The target was bacterial 6-carboxy-5,6,7,8-tetrahydropterin synthase.

Target sequence: MFQAKVVDSFSAAHRLRGYQGDCERLHGHNYRVEVTVKSHTLDGTGIVMDFRDLKTLLKKTLDELDHRYLNDLPWFQEQNPSAEHIARAIFEHLSPSIPSPVTLKEVVVWENEACCVSYSHQEETA

Starting minibinder sequence: SSYEELKAELEELEDEAMELMQRYRRVREGGGSEEDAEEEAELKALIAAYIDQMDRLNRALEQQ

Folding the sequences together gives this model.
């Protein structure tokens, strides 16, 4: 199994609603996003996927979030834009764009240098 | 009262950041003229600065 990873970032603001007294404070973060794809096979040039192509797909996905108030986006009308929901939403929006036989393995979202959340679909066990 | 002062400062930044993000949304959805591209770049720089400042103030508030 081969894996390839690219990294990008976006900046956004959000509110997490409904907890103690309806949290009203706007929080801004510079999110770092790591995306891992996987394949059992390499292409004719011996790679999983061109890093430039993968970075372009990721950037298009992140452009929807970048410099936005996340709570207003269609992505988060039914759920708070927590780091967990952000990671899952990026995964779900990016995954259909990944060309066969490559598949999306994992999205990791860092809110800061110390804290991250990851999302992946259920994997086959070894 | 330094907590109250930080909280008040943060609330003002939030209002300004929200206005900038709303303006950015309109520019991004607009035409794409050369003037819009320059305004978009300026708004992104301002929004990034406000996000950094809000992050710093929120951390300071949590240390109170």
């Amino acid at each position: 199994m081969f894996q390839a990873k690219v990294v990008d970032s976006f900046s956004a603001a959000h509110r997490l609603r409904g907890y103690q007294g309806d949290c009203e404070r706007l929080h801004g973060h510079n999110y770092r996003v790591e995306v891992t794809v996987k394949s059992h096979t390499l292409d004719g040039t011996g790679i999983v996927m061109d890093f430039r192509d993968l970075k372009t797909l990721l950037k298009k996905t992140l452009d929807e979030l970048d410099h936005r108030y996340l709570n207003d986006l269609p992505w988060f009308q039914e759920q708070n834009p927590s780091a967990e929901h952000i990671a899952r939403a990026i995964f779900e929006h990016l995954s259909p764009s990944i060309p066969s036989p490559v598949t999306l393995k994992e999205v990791v979202v860092w809110e800061n240098e110390a804290c991250c959340v990851s999302y992946s679909h259920q994997e086959e066990t070894a | 009262s330094s907590y109250e002062e930080l909280k008040a400062e943060l609330e003002e930044l939030e209002d300004e950041a929200m206005e900038l993000m709303q303006r950015y949304r309109r520019v991004r959805e607009g035409g794409g003229s050369e003037e819009d591209a320059e305004e978009e770049a300026e708004l992104k720089a301002l929004i990034a600065a406000y996000i950094d400042q809000m992050d710093r103030l929120n951390r300071a508030l949590e240390q109170q």

Every structure here was computed rather than measured, so take each effect on binding as a prediction.

## Round 1: I47H

We began on the binder's second helix with I47H, where the isoleucine rested against target H67. Built from the starting design, this variant was predicted to be the weaker binder by far. It had no reliable placement on the target, so we could only infer that a polar ring was a poor substitute for a branched hydrocarbon.

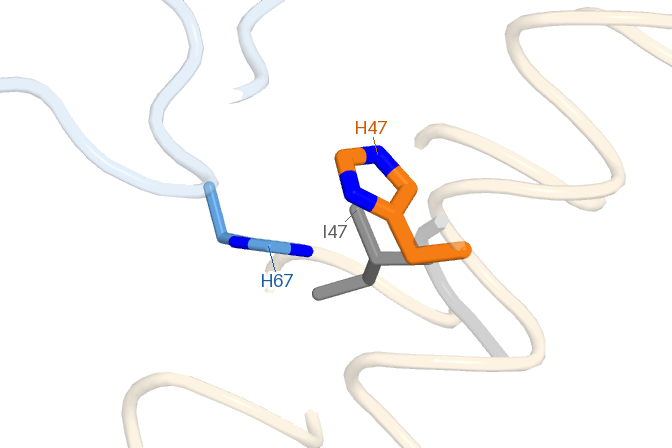
Here is I47H beside target H67, with the old side chain in gray, the new one in orange and target residues in blue. These views use one predicted model apiece and draw its polar contacts as dashes; the text goes by what most predictions agree on, which may be fewer bonds.

## Round 2: I51V+L61I

Further along that helix, I51 nestled against target S11, A12, G28 and H29, while L61 grazed target R25. The I51V+L61I variant was a weaker predicted binder than the running best, and its docking was uncertain. Valine is one carbon shorter and may have underfilled the patch beneath I51, though either swap could have been responsible.

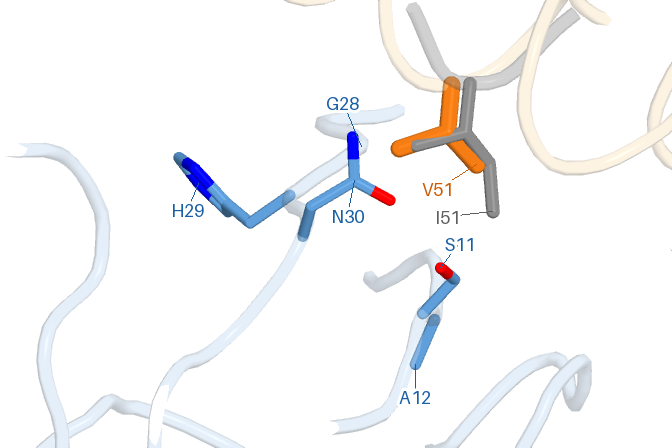
I51V is shown with target S11, A12, G28, H29 and N30.

## Round 3: I47L+L61N

Next, I47L+L61N changed the isoleucine lying on target H67 and the leucine skimming target R25. The prediction placed it far below the running best, with no trustworthy bound structure. Leucine keeps isoleucine's size but branches differently, so shape may have mattered at 47, or the cost may have come from asparagine, a poor helix former.

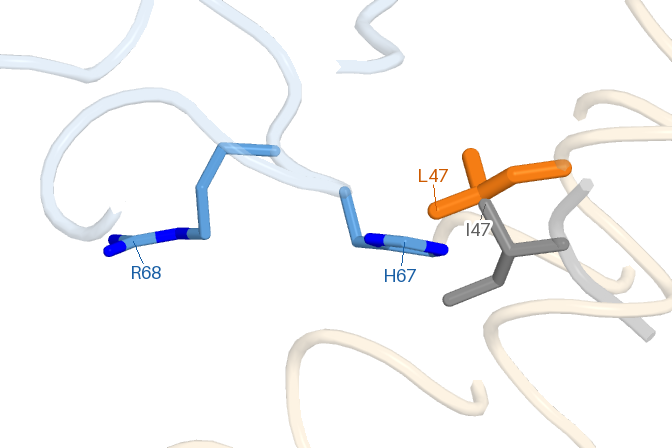
I47L is overlaid on the earlier design's pose, near target H67 and R68.

## Round 4: K7L

Over on the binder's first helix, K7 had no lasting contact with the target. With K7L, the binder was expected to bind about as tightly. The leucine only brushed target R25, probably burying too little surface to matter, and the swap was left behind.

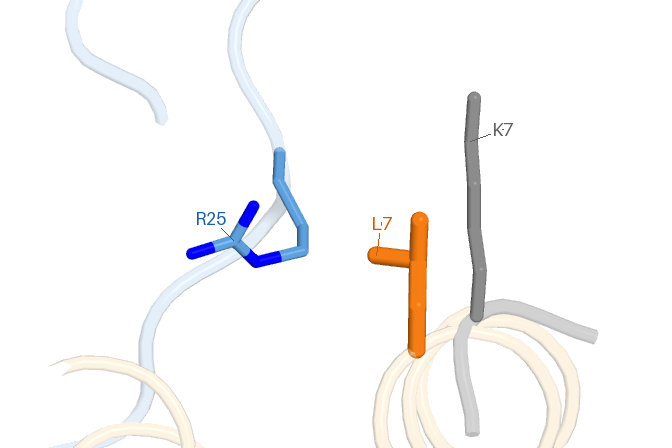
K7L is shown near target R25.

## Round 5: A17G+N58R

A17G+N58R involved both helices. Binder A17 lightly touched target L26, while N58 hydrogen-bonded to target R25 and leaned on target H27. The pair badly hurt predicted binding, and no dependable complex emerged. Glycine may have loosened the first helix, or the long, positive arginine may have sat poorly beside the target's own arginine.

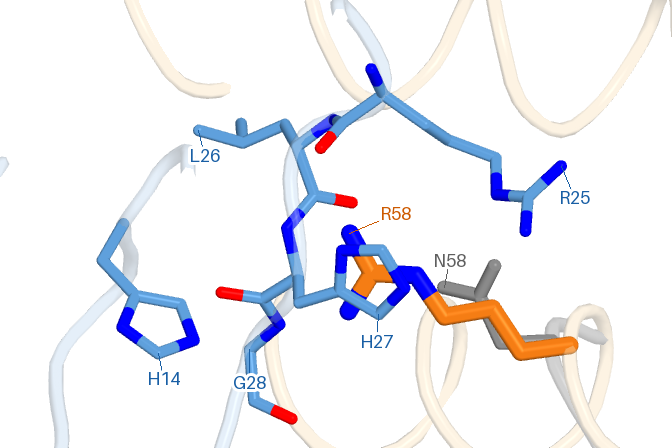
N58R is overlaid on the earlier design's pose, among target H14, R25, L26, H27 and G28.

## Round 6: I51Y+D52E

I51Y+D52E enlarged two neighbors: I51, on the target's S11, A12, G28 and H29 patch, and D52, hydrogen-bonded to target N30. Made from the running best, this variant was modeled as the weaker binder.

The tyrosine covered the same patch and reached target A13, but the glutamate scarcely met N30. Elsewhere, binder Y24 left target R68, and binder R28 lost its hydrogen bond to the backbone of target D63. Perhaps the extra bulk disturbed the fit across the interface.

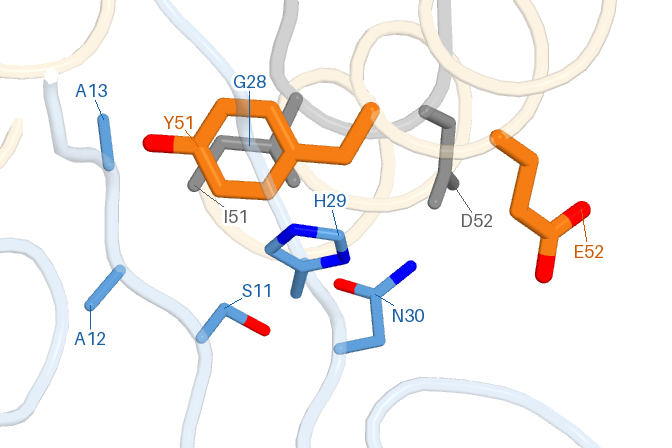
I51Y+D52E is shown against target S11, A12, A13, G28, H29 and N30.

## Round 7: D52E+D55L

Here the aspartate bonded to target N30 changed along with binder D55, which just reached target G28. The D52E+D55L variant was much like the running best in predicted binding, so we still held the starting design.

The binder did shift, though. Its E52 hydrogen-bonded to target H67, L55 settled on target G28 and H29, and binder E11 and D15 engaged target R25. Meanwhile, binder L10 left that arginine, and M21 left target A13 and R68. The gains and losses seemed to cancel.

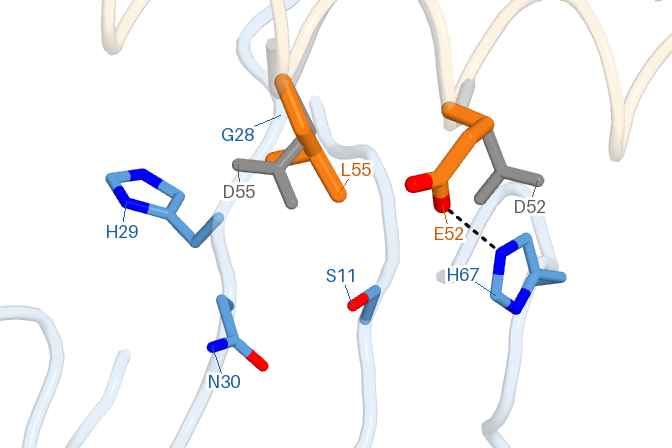
D52E+D55L appears with target S11, G28, H29, N30 and H67, with the old binder overlaid on the new pose.

## Round 8: M21L

Now consider M21L, on the first helix, where the methionine spread across target A13, H67, R68 and Y69. The calculation put it far above the running best, and it was carried forward.

Notice that leucine touched less, keeping only R68 and Y69. But binder R25 now lay against target D72, and binder E29 formed a salt bridge with target R68. A shorter, less flexible hydrophobic side chain may have let the helix seat better.

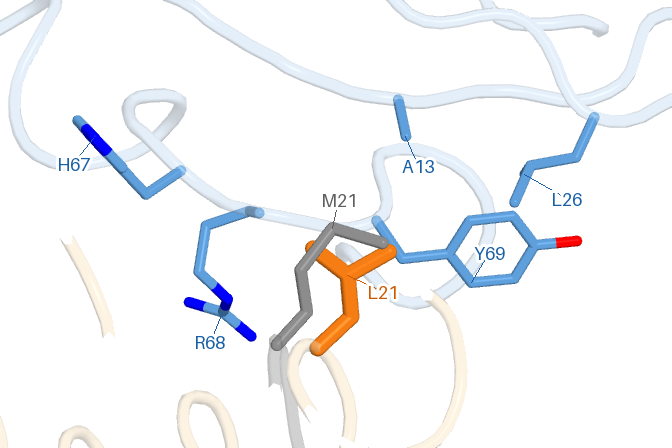
M21L is shown among target A13, L26, H67, R68 and Y69.

## Round 9: L21S+K44L

That leucine on target R68 and Y69 was swapped together with second-helix K44, which lay against target H67 and made a backbone hydrogen bond to it. With L21S+K44L, the binder was expected to bind far less tightly, and its position could not be settled. Small, polar serine plausibly gave up the hydrophobic packing, although losing the lysine may also have counted.

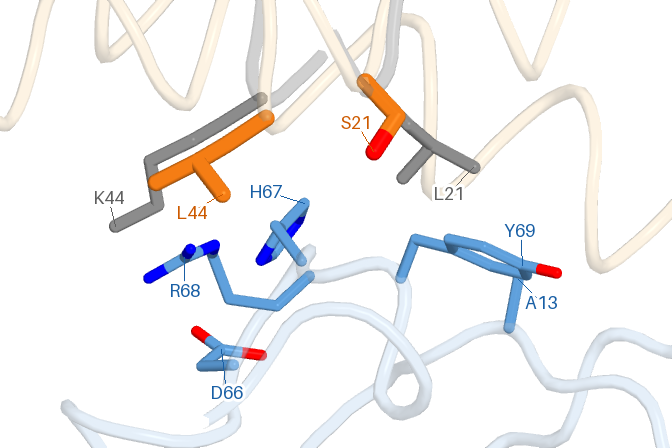
L21S+K44L is overlaid on the earlier design's pose, with target A13, D66, H67, R68 and Y69.

## Round 10: E14W+M54L

Binder E14 and M54, one on each helix, both pressed on target L26. When E14W+M54L was evaluated, it sharply reduced predicted binding.

The tryptophan reached target A13, H14, L26 and Y69, while L54 only skimmed target G28. Binder L21 traded target Y69 for H67, and K44 gained a salt bridge to target D66, but M18 lost target L26 and Y24 lost target R68. The large ring may have won its contacts by displacing its neighbors.

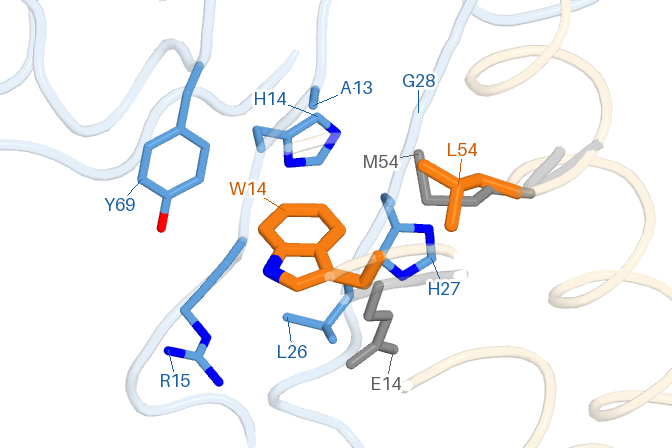
E14W+M54L is shown with target A13, H14, R15, L26, H27, G28 and Y69.

## Round 11: Q22N+A48S

On the first helix, Q22 hydrogen-bonded to target D72, and on the second, A48 grazed target H67. Built from the running best, Q22N+A48S was the stronger binder in the prediction, and both swaps stayed.

The shorter asparagine hardly reached D72, but the serine hydrogen-bonded to H67. Binder E14 also met target R25, and K44 formed a salt bridge with target D66. The new hydroxyl was a plausible source of the gain, though neither swap was tested alone.

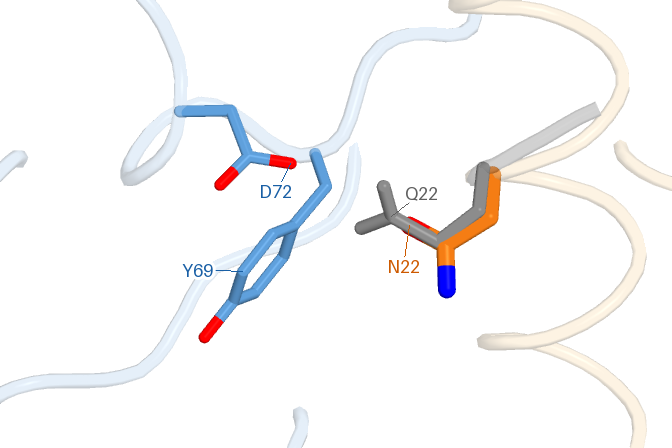
Q22N is shown beside target Y69 and D72.

## Round 12: M54I+E62D

Back on the second helix, M54 rested on target L26, and E62 had no consistent partner. The M54I+E62D variant was a stronger predicted binder than the running best and took its place.

Isoleucine covered both target L26 and H27, and salt bridges formed from binder D62 to target R25 and from binder E14 to target R15. Snugger packing, better charge pairing or both could have explained it.

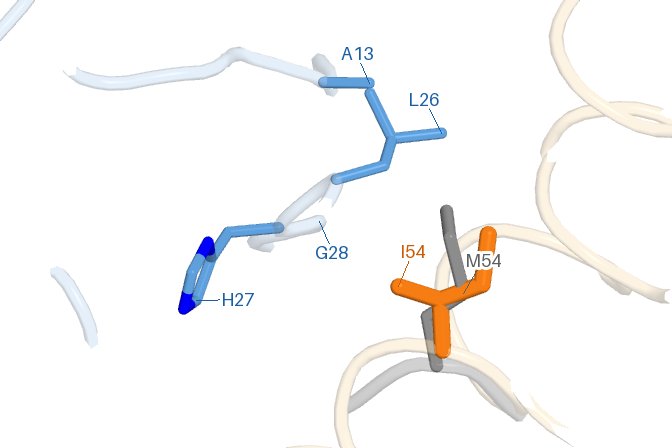
M54I is shown against target A13, L26, H27 and G28.

## Round 13: S48N+D62F

S48N+D62F replaced the serine bonded to target H67 and the aspartate paired with target R25. Modeling placed it far below the running best.

Asparagine kept the bond to H67, but phenylalanine found no stable contact. Binder E14 moved its salt bridge from target R15 to R25, N58 lost its hydrogen bond to target R25, and I54 came off target H27. That suggested a disrupted polar network around the arginine, without ruling out a cost at 48.

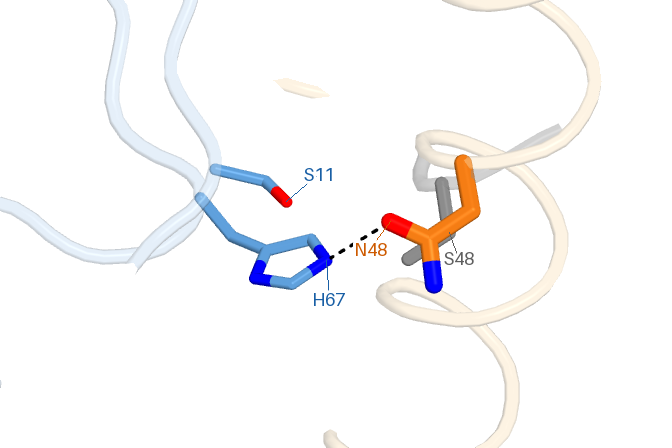
S48N is shown with target S11 and H67.

## Round 14: Y3R+I54L

Y3, near the start of the binder's first helix, had no regular target contact, while I54 lay on target L26 and H27. With Y3R+I54L, the binder was expected to hold about as tightly, and neither swap was kept.

The arginine came near the like charge of target R25, and leucine retained only L26. Leucine therefore seemed tolerable at 54, which cast more suspicion on the tryptophan in round 10.

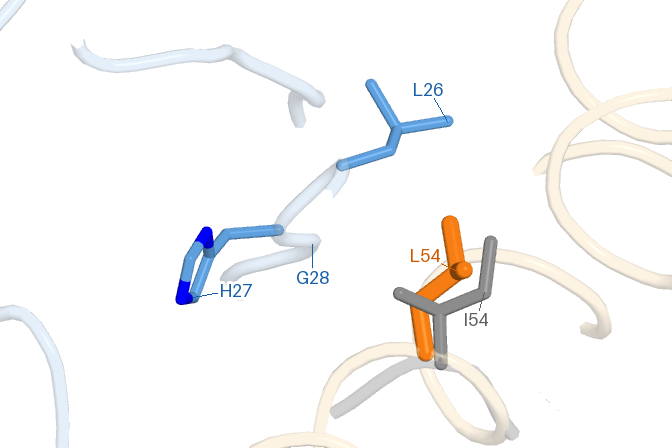
I54L is shown beside target L26, H27 and G28.

## Round 15: D52N

D52N removed the charge from the second-helix aspartate bonded to target N30. It neither clearly helped nor hurt predicted binding and was set aside. Asparagine preserved the hydrogen bond, and binder R59 gained a salt bridge to target E113. Apparently, this position did not require a negative charge.

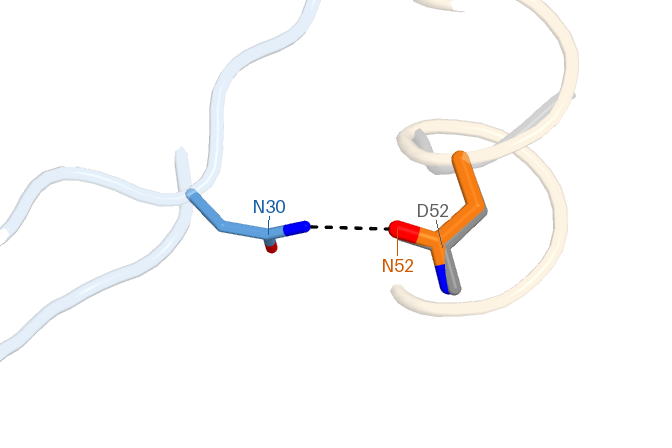
D52N is shown next to target N30.

## Round 16: I51Y

I51Y came up again, now alone, replacing the isoleucine seated on target S11, A12, G28 and H29. Built from the running best, it was predicted to be a much weaker binder, with no convincing bound arrangement. Alongside rounds 2 and 6, this suggested that tyrosine was too bulky for these target strands, and valine possibly too small.

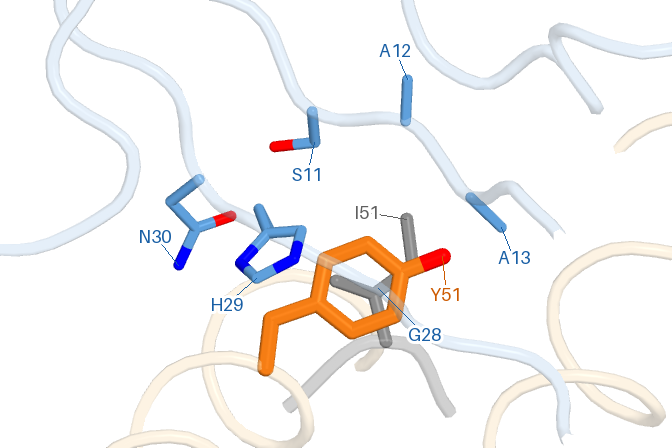
I51Y is shown with target S11, A12, A13, G28, H29 and N30.

## The design and its target

So the overall best came from round 12. It carried M21L+Q22N+A48S+M54I+E62D and was predicted to bind far better than the start, with a confidently modeled interface.

Final sequence: SSYEELKAELEELEDEAMELLNRYRRVREGGGSEEDAEEEAELKALISAYIDQIDRLNRALDQQ

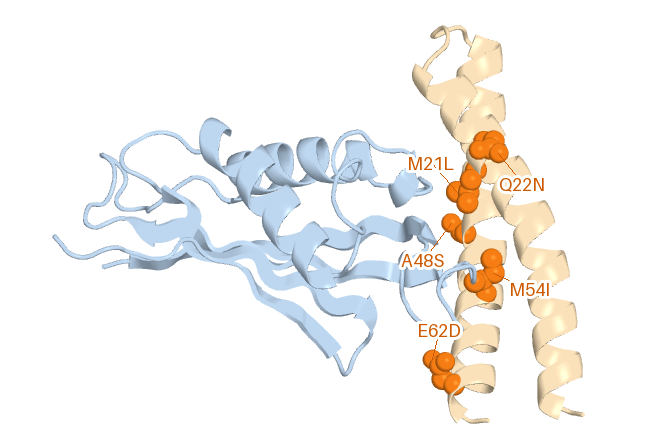
The whole final complex shows the target in pale blue, the binder in pale orange and the side chains changed from the start as orange spheres.

What did this target want from a binder? The predictions favored medium-sized hydrophobic side chains at the center: leucine at 21 against target R68 and Y69, isoleucine at 47 on target H67, isoleucine at 51 on the target's strands, and isoleucine or leucine at 54 on target L26. Binder M18 and Y24 extended that packing.

Around it, they favored matched polar partners. Binder S48, D52 and N58 hydrogen-bonded to target H67, N30 and R25, respectively, with asparagine also acceptable at 52. Acidic binder E14 and D62 faced target R15 and R25, while basic binder R25, R28 and K44 faced target D72, D63 and D66.

The clearest things to avoid were histidine at 47 and tyrosine at 51. Paired swaps also argued, less directly, against tryptophan at 14, serine at 21, arginine at 58 and phenylalanine at 62. In these predictions, a side chain that fitted with its neighbors seemed to count for more than one that touched more of the target.